Researcher: The target is the Tat pathway signal sequence protein from leotiomyceta: MTAIDPERKKQAVALPDGGFFGTLTVFHELHCLKRLHRYMYPSYYFPDLSDQETEDNRYHNEHCIDMLRQSVMCHGDTTPVTMRWGETQPIPLGNWSSPHECVNWASINGWARERSVREVMEPGYLKHPKFGVVVGESFENKIGQVHHGD

The starting binder is: VSLYDLTPELIDAFLAEQTGSEDGEDGFLFIKLTDNDDEALKALKKSTTYEISDDGDDDDDEDNASLVNKDLEKFIKRIKK

Here is the predicted structure of the unmutated complex.
């Protein structure tokens, strides 16, 4: 099973020195968790949004929830959760702490960070096949966001 | 220690470290991919036993490197220096 299907390879954004620009799904999922945290504190993180910006923000957070929902279901953690009686409450309480079979996160994280290409954020590093490179403009697009019409 | 015990700014900084972005940025780790990465990605999926917990114990158990449940404690220790 290849990691990248042929259709995605055809669409891939080439890097100047070879290879493709991308990420691993897990880093996008961690980003989604960070966005959800920020959405819990709108007065702090988003104090001056217009109505449209507020709706765009909600759109992005609903996208994050749905992506995380699908990932949770896709990986289907079957580690049992047991219950215990409350000591001060007459109700069952969950045992949320338990051993799990997990990936070696340090290995994944180290592998990916060794391949970091933060240069994609620099104006002029990437070249759109149709629109080219825009010299002198501030680079305002947020790489990886989905916009209507794209 | 739990995320509830941190300020929003510190929670954001902790999560930013996880995503591979700089603190305060809205991004994630950008990497170079090649056609030959399949074998490397398979090797990275080697499993181990971690404990997932809601409060992270302060037991220093070197044989039980439960990295994901200890990373909040490590972050807090770093910022207190």

Modeller: Every structure and binding outcome here is computed rather than measured.

Researcher: Binder L41 packs against target W111, while binder E51 grazes target S98 and P99. What's the likely effect of L41->V + E51->D?

Modeller: Likely no real change in binding. V41 still reaches W111, so a smaller hydrophobic residue seems sufficient, and D51 has little contact to lose.

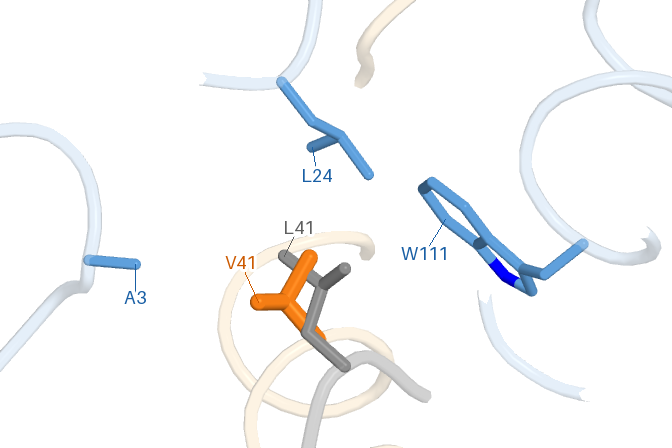
L41->V near target A3, L24 and W111, with the old side chain gray, the new one orange and target residues blue. These views use one predicted model apiece and draw its polar contacts as dashes; some don't hold up in repeat predictions, and the text doesn't count them.

Researcher: Binder P8 contacts target H37, Y41 and Y45, and E9 hydrogen-bonds to target Y44. Would one anticipate weaker binding from P8->Y + E9->I?

Modeller: Yes, much weaker binding is anticipated. Y8 lies against the histidine and all three tyrosines, but I9 loses contact, and binder D12 loses its salt bridge to target K34. The bulky ring may unseat the first helix.

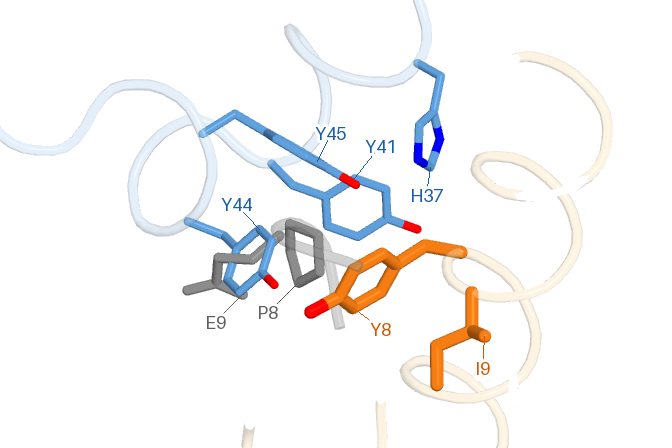
P8->Y + E9->I near target H37, Y41, Y44 and Y45, with the old binder laid onto the new pose.

Researcher: Binder D38 touches target T2 and hydrogen-bonds to A3's backbone; L67 has no steady contact. Is D38->L + L67->F neutral?

Modeller: Yes, it's predicted to be neutral. L38 packs against target I4, perhaps offsetting the lost bond, and F67 stays unengaged.

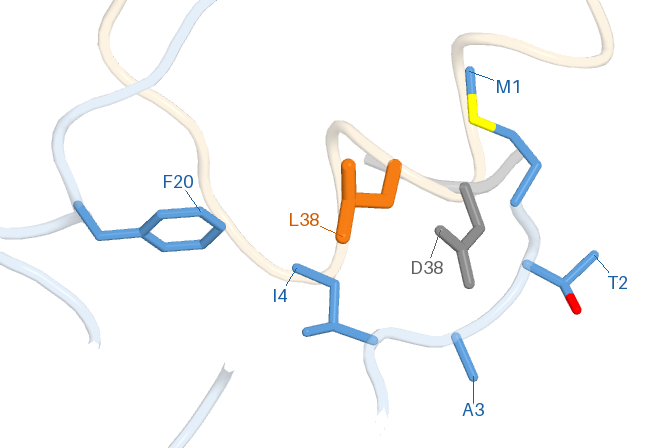
D38->L near target T2, A3 and I4.

Researcher: Describe the change in predicted affinity from E9->Y + D38->L, which replaces the binder's partners for target Y44 and A3.

Modeller: Predicted affinity holds steady. L38 again finds target I4, while Y9 only brushes Y44 and Y45. E9's hydrogen bond looks dispensable, casting suspicion on P8->Y earlier without isolating it.

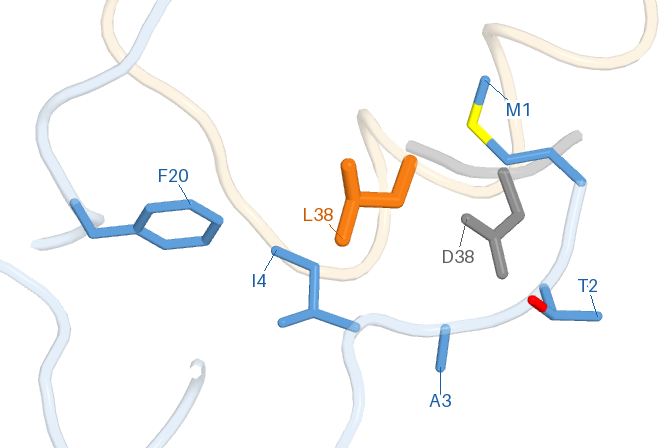
D38->L beside target T2, A3 and I4.

Researcher: Binder S47 hydrogen-bonds to target E101, and T48 pairs with target C102's backbone. Does S47->R + T48->E undermine the design?

Modeller: No, it improves predicted binding, and this mutant becomes the current lead. R47 bonds to E101's backbone and lies along target E101, C102 and V103. E48 keeps the pairing, and binder Y50 gains a hydrogen bond to target N104. Broader coverage of this strand may explain it, though neither substitution is isolated.

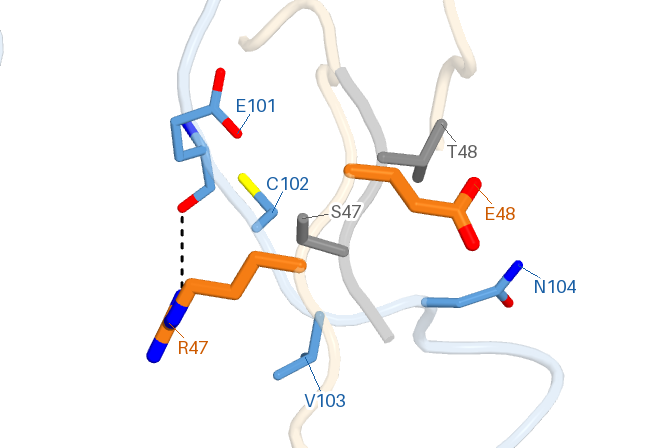
S47->R + T48->E along target E101, C102, V103 and N104.

Researcher: Binder D12 forms salt bridges with target K34 and R38, and D26 with target R35. Would D12->F + D26->W help or hurt?

Modeller: Neither, in the prediction. F12 packs against K34 and R38, and W26 against target R38 and N141. Aromatic rings can lie along lysine and arginine side chains, which may compensate for the lost charge pairs.

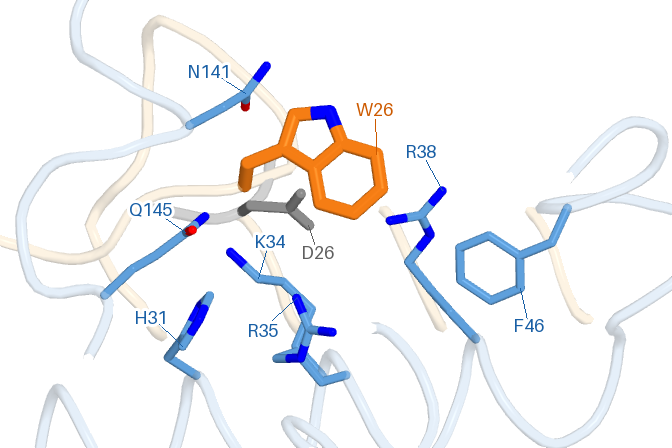
D26->W near target R35, R38 and N141.

Researcher: Binder R47 covers target E101 to V103, and E51 bonds to target S98's backbone. What's the likely effect of R47->L + E51->F?

Modeller: Likely no real change from the current lead. L47 covers the same residues, and F51 packs along target S97 to P99. Packing may matter more than charge here.

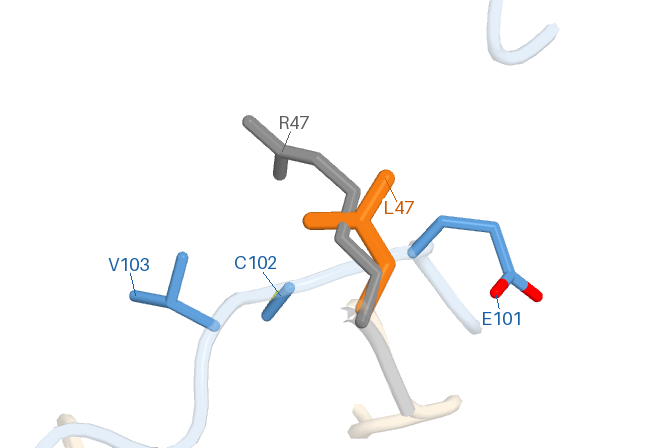
R47->L beside target E101, C102 and V103.

Researcher: Binder L33 pairs with target F20's backbone and touches I4 and G22; L41 rests against target W111. Would one anticipate weaker binding from L33->I + L41->Q?

Modeller: No, comparable binding is anticipated. I33 preserves leucine's contacts. Q41 only skims W111, perhaps tolerable because other binder residues also cover that ring.

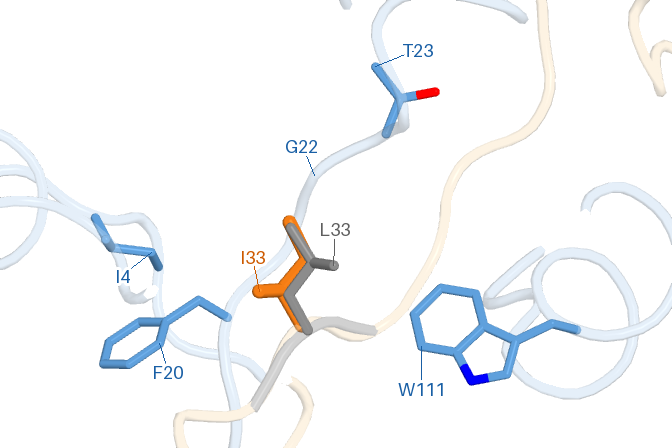
L33->I near target I4, F20 and G22.

Researcher: Binder T19 touches target L30, H31 and K34. F30 packs against target F21, V120, M121 and I143 and pairs with V117's backbone. Is T19->S + F30->P neutral?

Modeller: Yes, neutral as modelled. S19 releases K34. P30 loses M121 and I143 but keeps the pairing and packs against target F21, V117, R118 and V120, which apparently suffices.

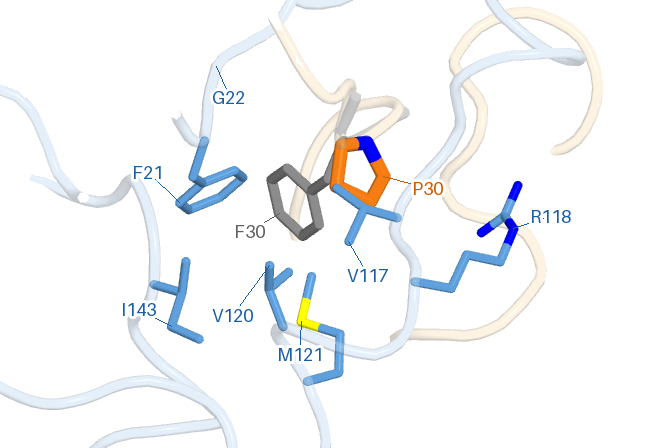
F30->P near target F21, V117, V120, M121 and I143.

Researcher: Binder E17's backbone bonds to target R113, and D37 lies against target W111. How does predicted affinity change with E17->V + D37->G?

Modeller: It falls. V17 keeps its bond, but G37 nearly loses W111, and binder R47 lets go of target E101. Glycine may loosen the second helix, though valine could also contribute.

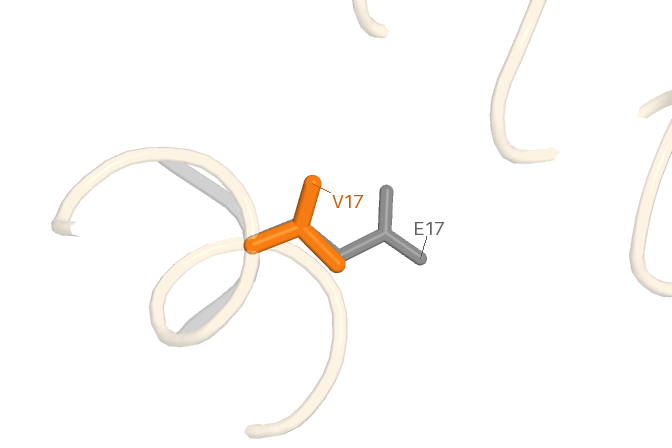
E17->V, with no target residue close enough to be drawn.

Researcher: Binder I11 touches target H37, while K46 only grazes target C102 to N104. Does I11->V + K46->A undermine the current lead?

Modeller: No, predicted binding keeps pace. V11 still meets H37 and A46 remains marginal, so the trimmed atoms probably contribute little.

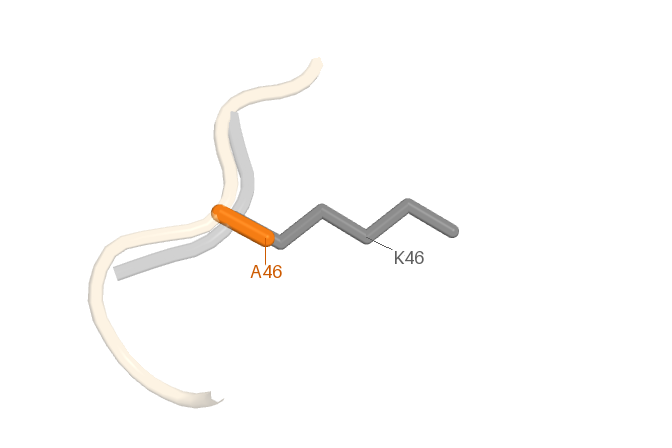
K46->A, with no target residue near enough to be shown.

Researcher: Binder D37 contacts target W111, and E48 pairs with target C102. Would D37->H + E48->P help or hurt?

Modeller: It's predicted to hurt. H37 on the binder adds contact with target I4, and P48 keeps the pairing, but binder R47 and Y50 lose their hydrogen bonds to target E101 and N104. Proline may distort the strand, although both mutants replacing D37 fare worse.

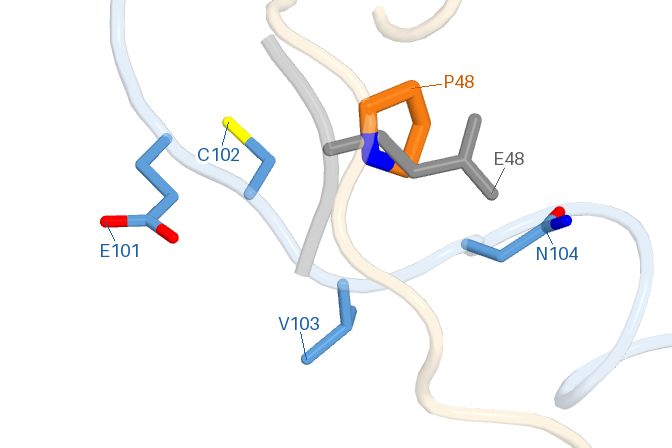
E48->P beside target E101, C102, V103 and N104.

Researcher: Binder L15 packs against target K34 and H37. I52 pairs with target S98's backbone and touches H100 and C102. What's the likely effect of L15->A + I52->F?

Modeller: Likely a loss in binding. A15 makes no steady contact, and F52 keeps only H100. Alanine seems too short and phenylalanine may disturb the strand pairing; either could be responsible.

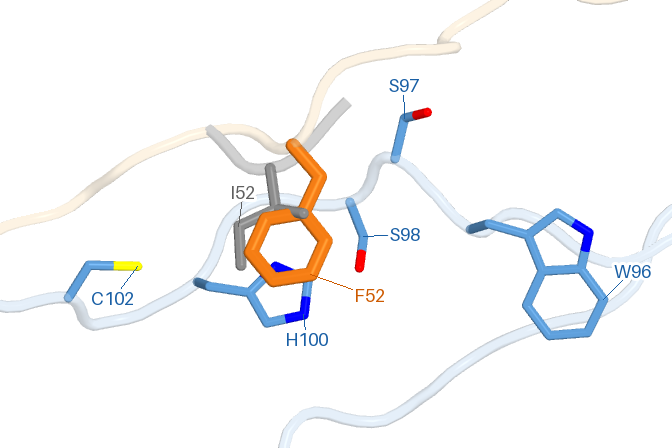
I52->F near target S98, H100 and C102.

Researcher: Binder D38 touches target A3, and D54 touches target W96 and hydrogen-bonds to S97. Would one anticipate weaker binding from D38->T + D54->E?

Modeller: Yes, weaker binding is anticipated. T38 bonds to the backbone of target M1 and A3, but E54 disengages. Since position 38 tolerates leucine, losing the hold at 54 is the likelier cause.

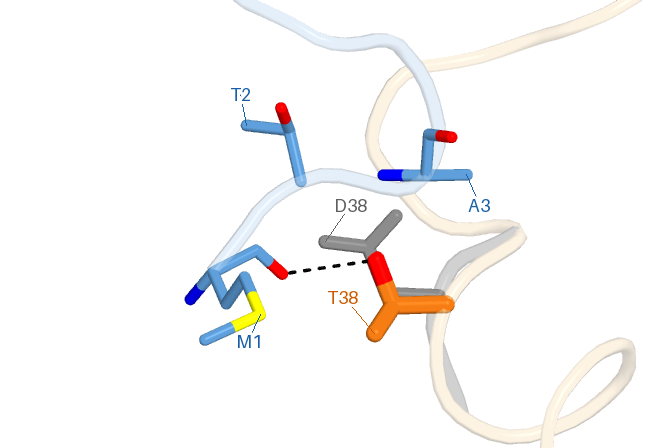
D38->T near target M1, T2 and A3.

Researcher: Is L33->R + D54->W neutral? Binder L33 packs against target I4 and G22, and D54 holds target W96 and S97.

Modeller: No, it's predicted to be detrimental. R33 keeps only its backbone pairing with target F20, and W54 only a backbone bond to S97. Arginine may suit this nonpolar spot poorly, and W96 again loses its partner.

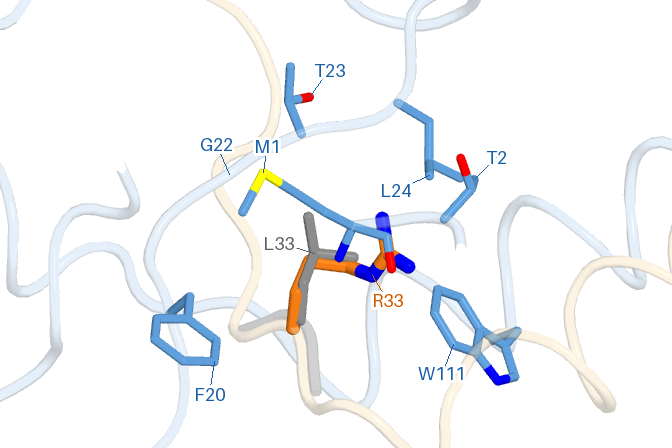
L33->R near target F20, G22 and W111.

Researcher: Binder Q18 touches target L30, and G27's backbone bonds to target H31. Describe the change in predicted affinity from Q18->F + G27->Q.

Modeller: Predicted affinity holds steady. Both contacts survive, suggesting there is room for larger side chains but little to gain.

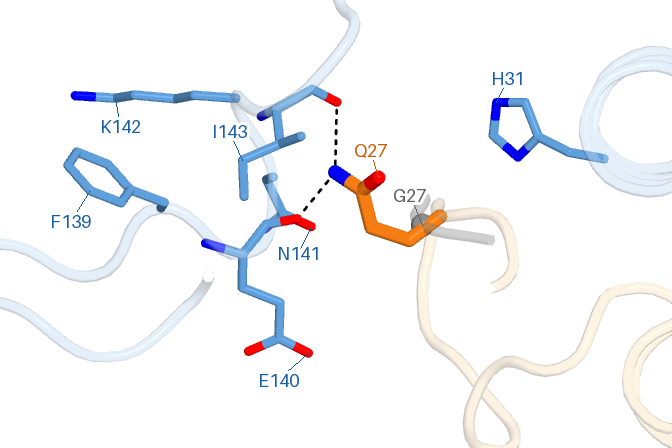
G27->Q near target H31, N141 and I143.

Researcher: Binder I11 touches target H37. K32 lies against target L15 and G19 and pairs with R115's backbone. Does I11->T + K32->F undermine the current lead?

Modeller: No, it keeps pace in the prediction. T11 retains H37, while F32 shifts its packing to R115. The preserved backbone pairing probably matters more than the side chain.

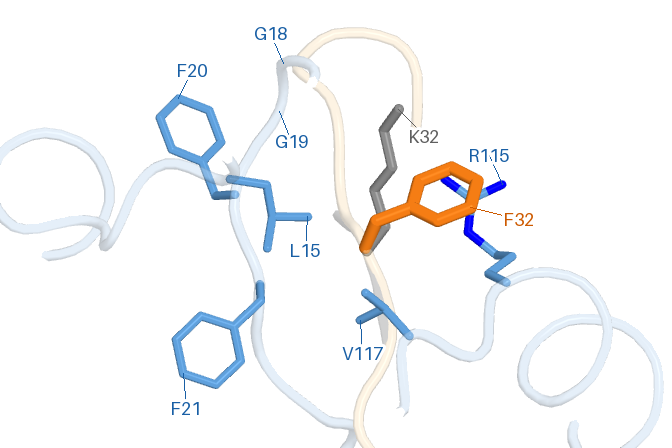
K32->F near target L15, G19 and R115.

Researcher: Binder D54 contacts target W96 and S97, while L67 has no steady partner. Would D54->Y + L67->P help or hurt?

Modeller: It's predicted to help, and this mutant becomes the current lead. Y54 packs against W96 and pairs with its backbone, apparently extending the strand pairing, which neither glutamate nor tryptophan achieves. P67 only brushes target W105 and A106, but could help by reshaping its helix.

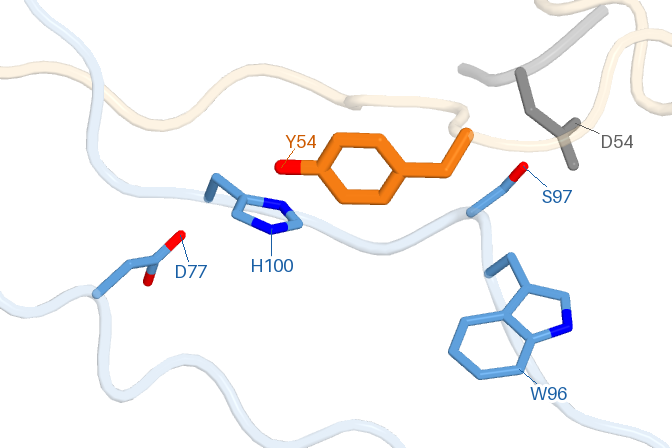
D54->Y near target W96, S97 and H100.

Researcher: Binder Q18 contacts target L30 and R113, and S53 hydrogen-bonds to target S97. What's the likely effect of Q18->L + S53->D?

Modeller: Likely no real change in binding. L18 keeps both contacts, and D53 touches S97 without the hydrogen bond, which seems expendable.

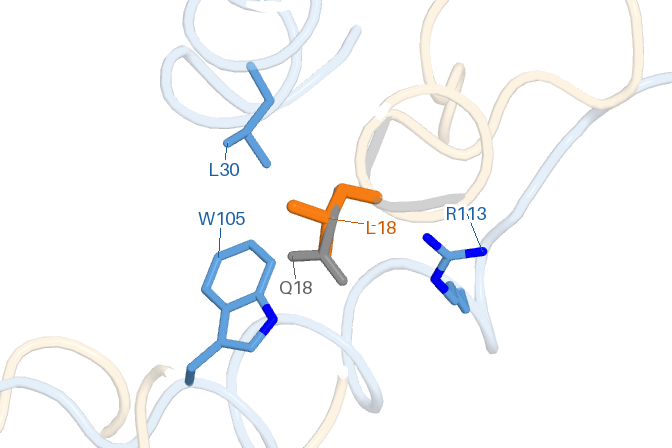
Q18->L near target L30, W105 and R113.

Researcher: Which design comes out best overall?

Modeller: The one carrying S47->R + T48->E + D54->Y + L67->P, predicted to bind better than the start: VSLYDLTPELIDAFLAEQTGSEDGEDGFLFIKLTDNDDEALKALKKRETYEISYDGDDDDDEDNASPVNKDLEKFIKRIKK

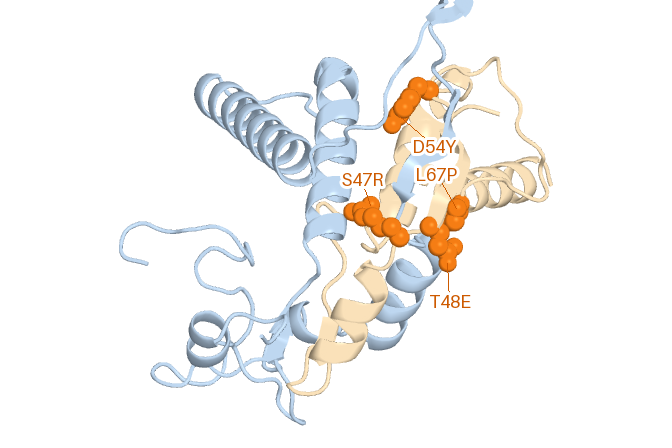
The final complex, with the target pale blue, the binder pale orange and side chains differing from the start as orange spheres.

Researcher: What does this target want from a binder?

Modeller: The predictions favor backbone pairing in two places: binder 30 to 33 against target F20, G22, R115 and V117, and binder 48 to 54 along target C102 to W96. Both gains involve the latter stretch. It suits arginine or leucine at 47, isoleucine at 52, and tyrosine at 54 packing against W96.

Elsewhere, they favor keeping binder P8 by target H37 and Y41, L15 against target K34 and H37, leucine or isoleucine at 33, and D37 beside target W111. Binder F28, L29, I31 and L44 supply hydrophobic packing, though no mutant tests them. Positions 11, 18, 38, 41 and 51 look permissive, and several salt bridges seem replaceable.

The predictions argue most against P8->Y + E9->I. They also discourage alanine at 15, arginine at 33, glycine or histidine at 37, proline at 48, phenylalanine at 52, and glutamate or tryptophan at 54. Each comes paired with another substitution, so individual blame remains an inference.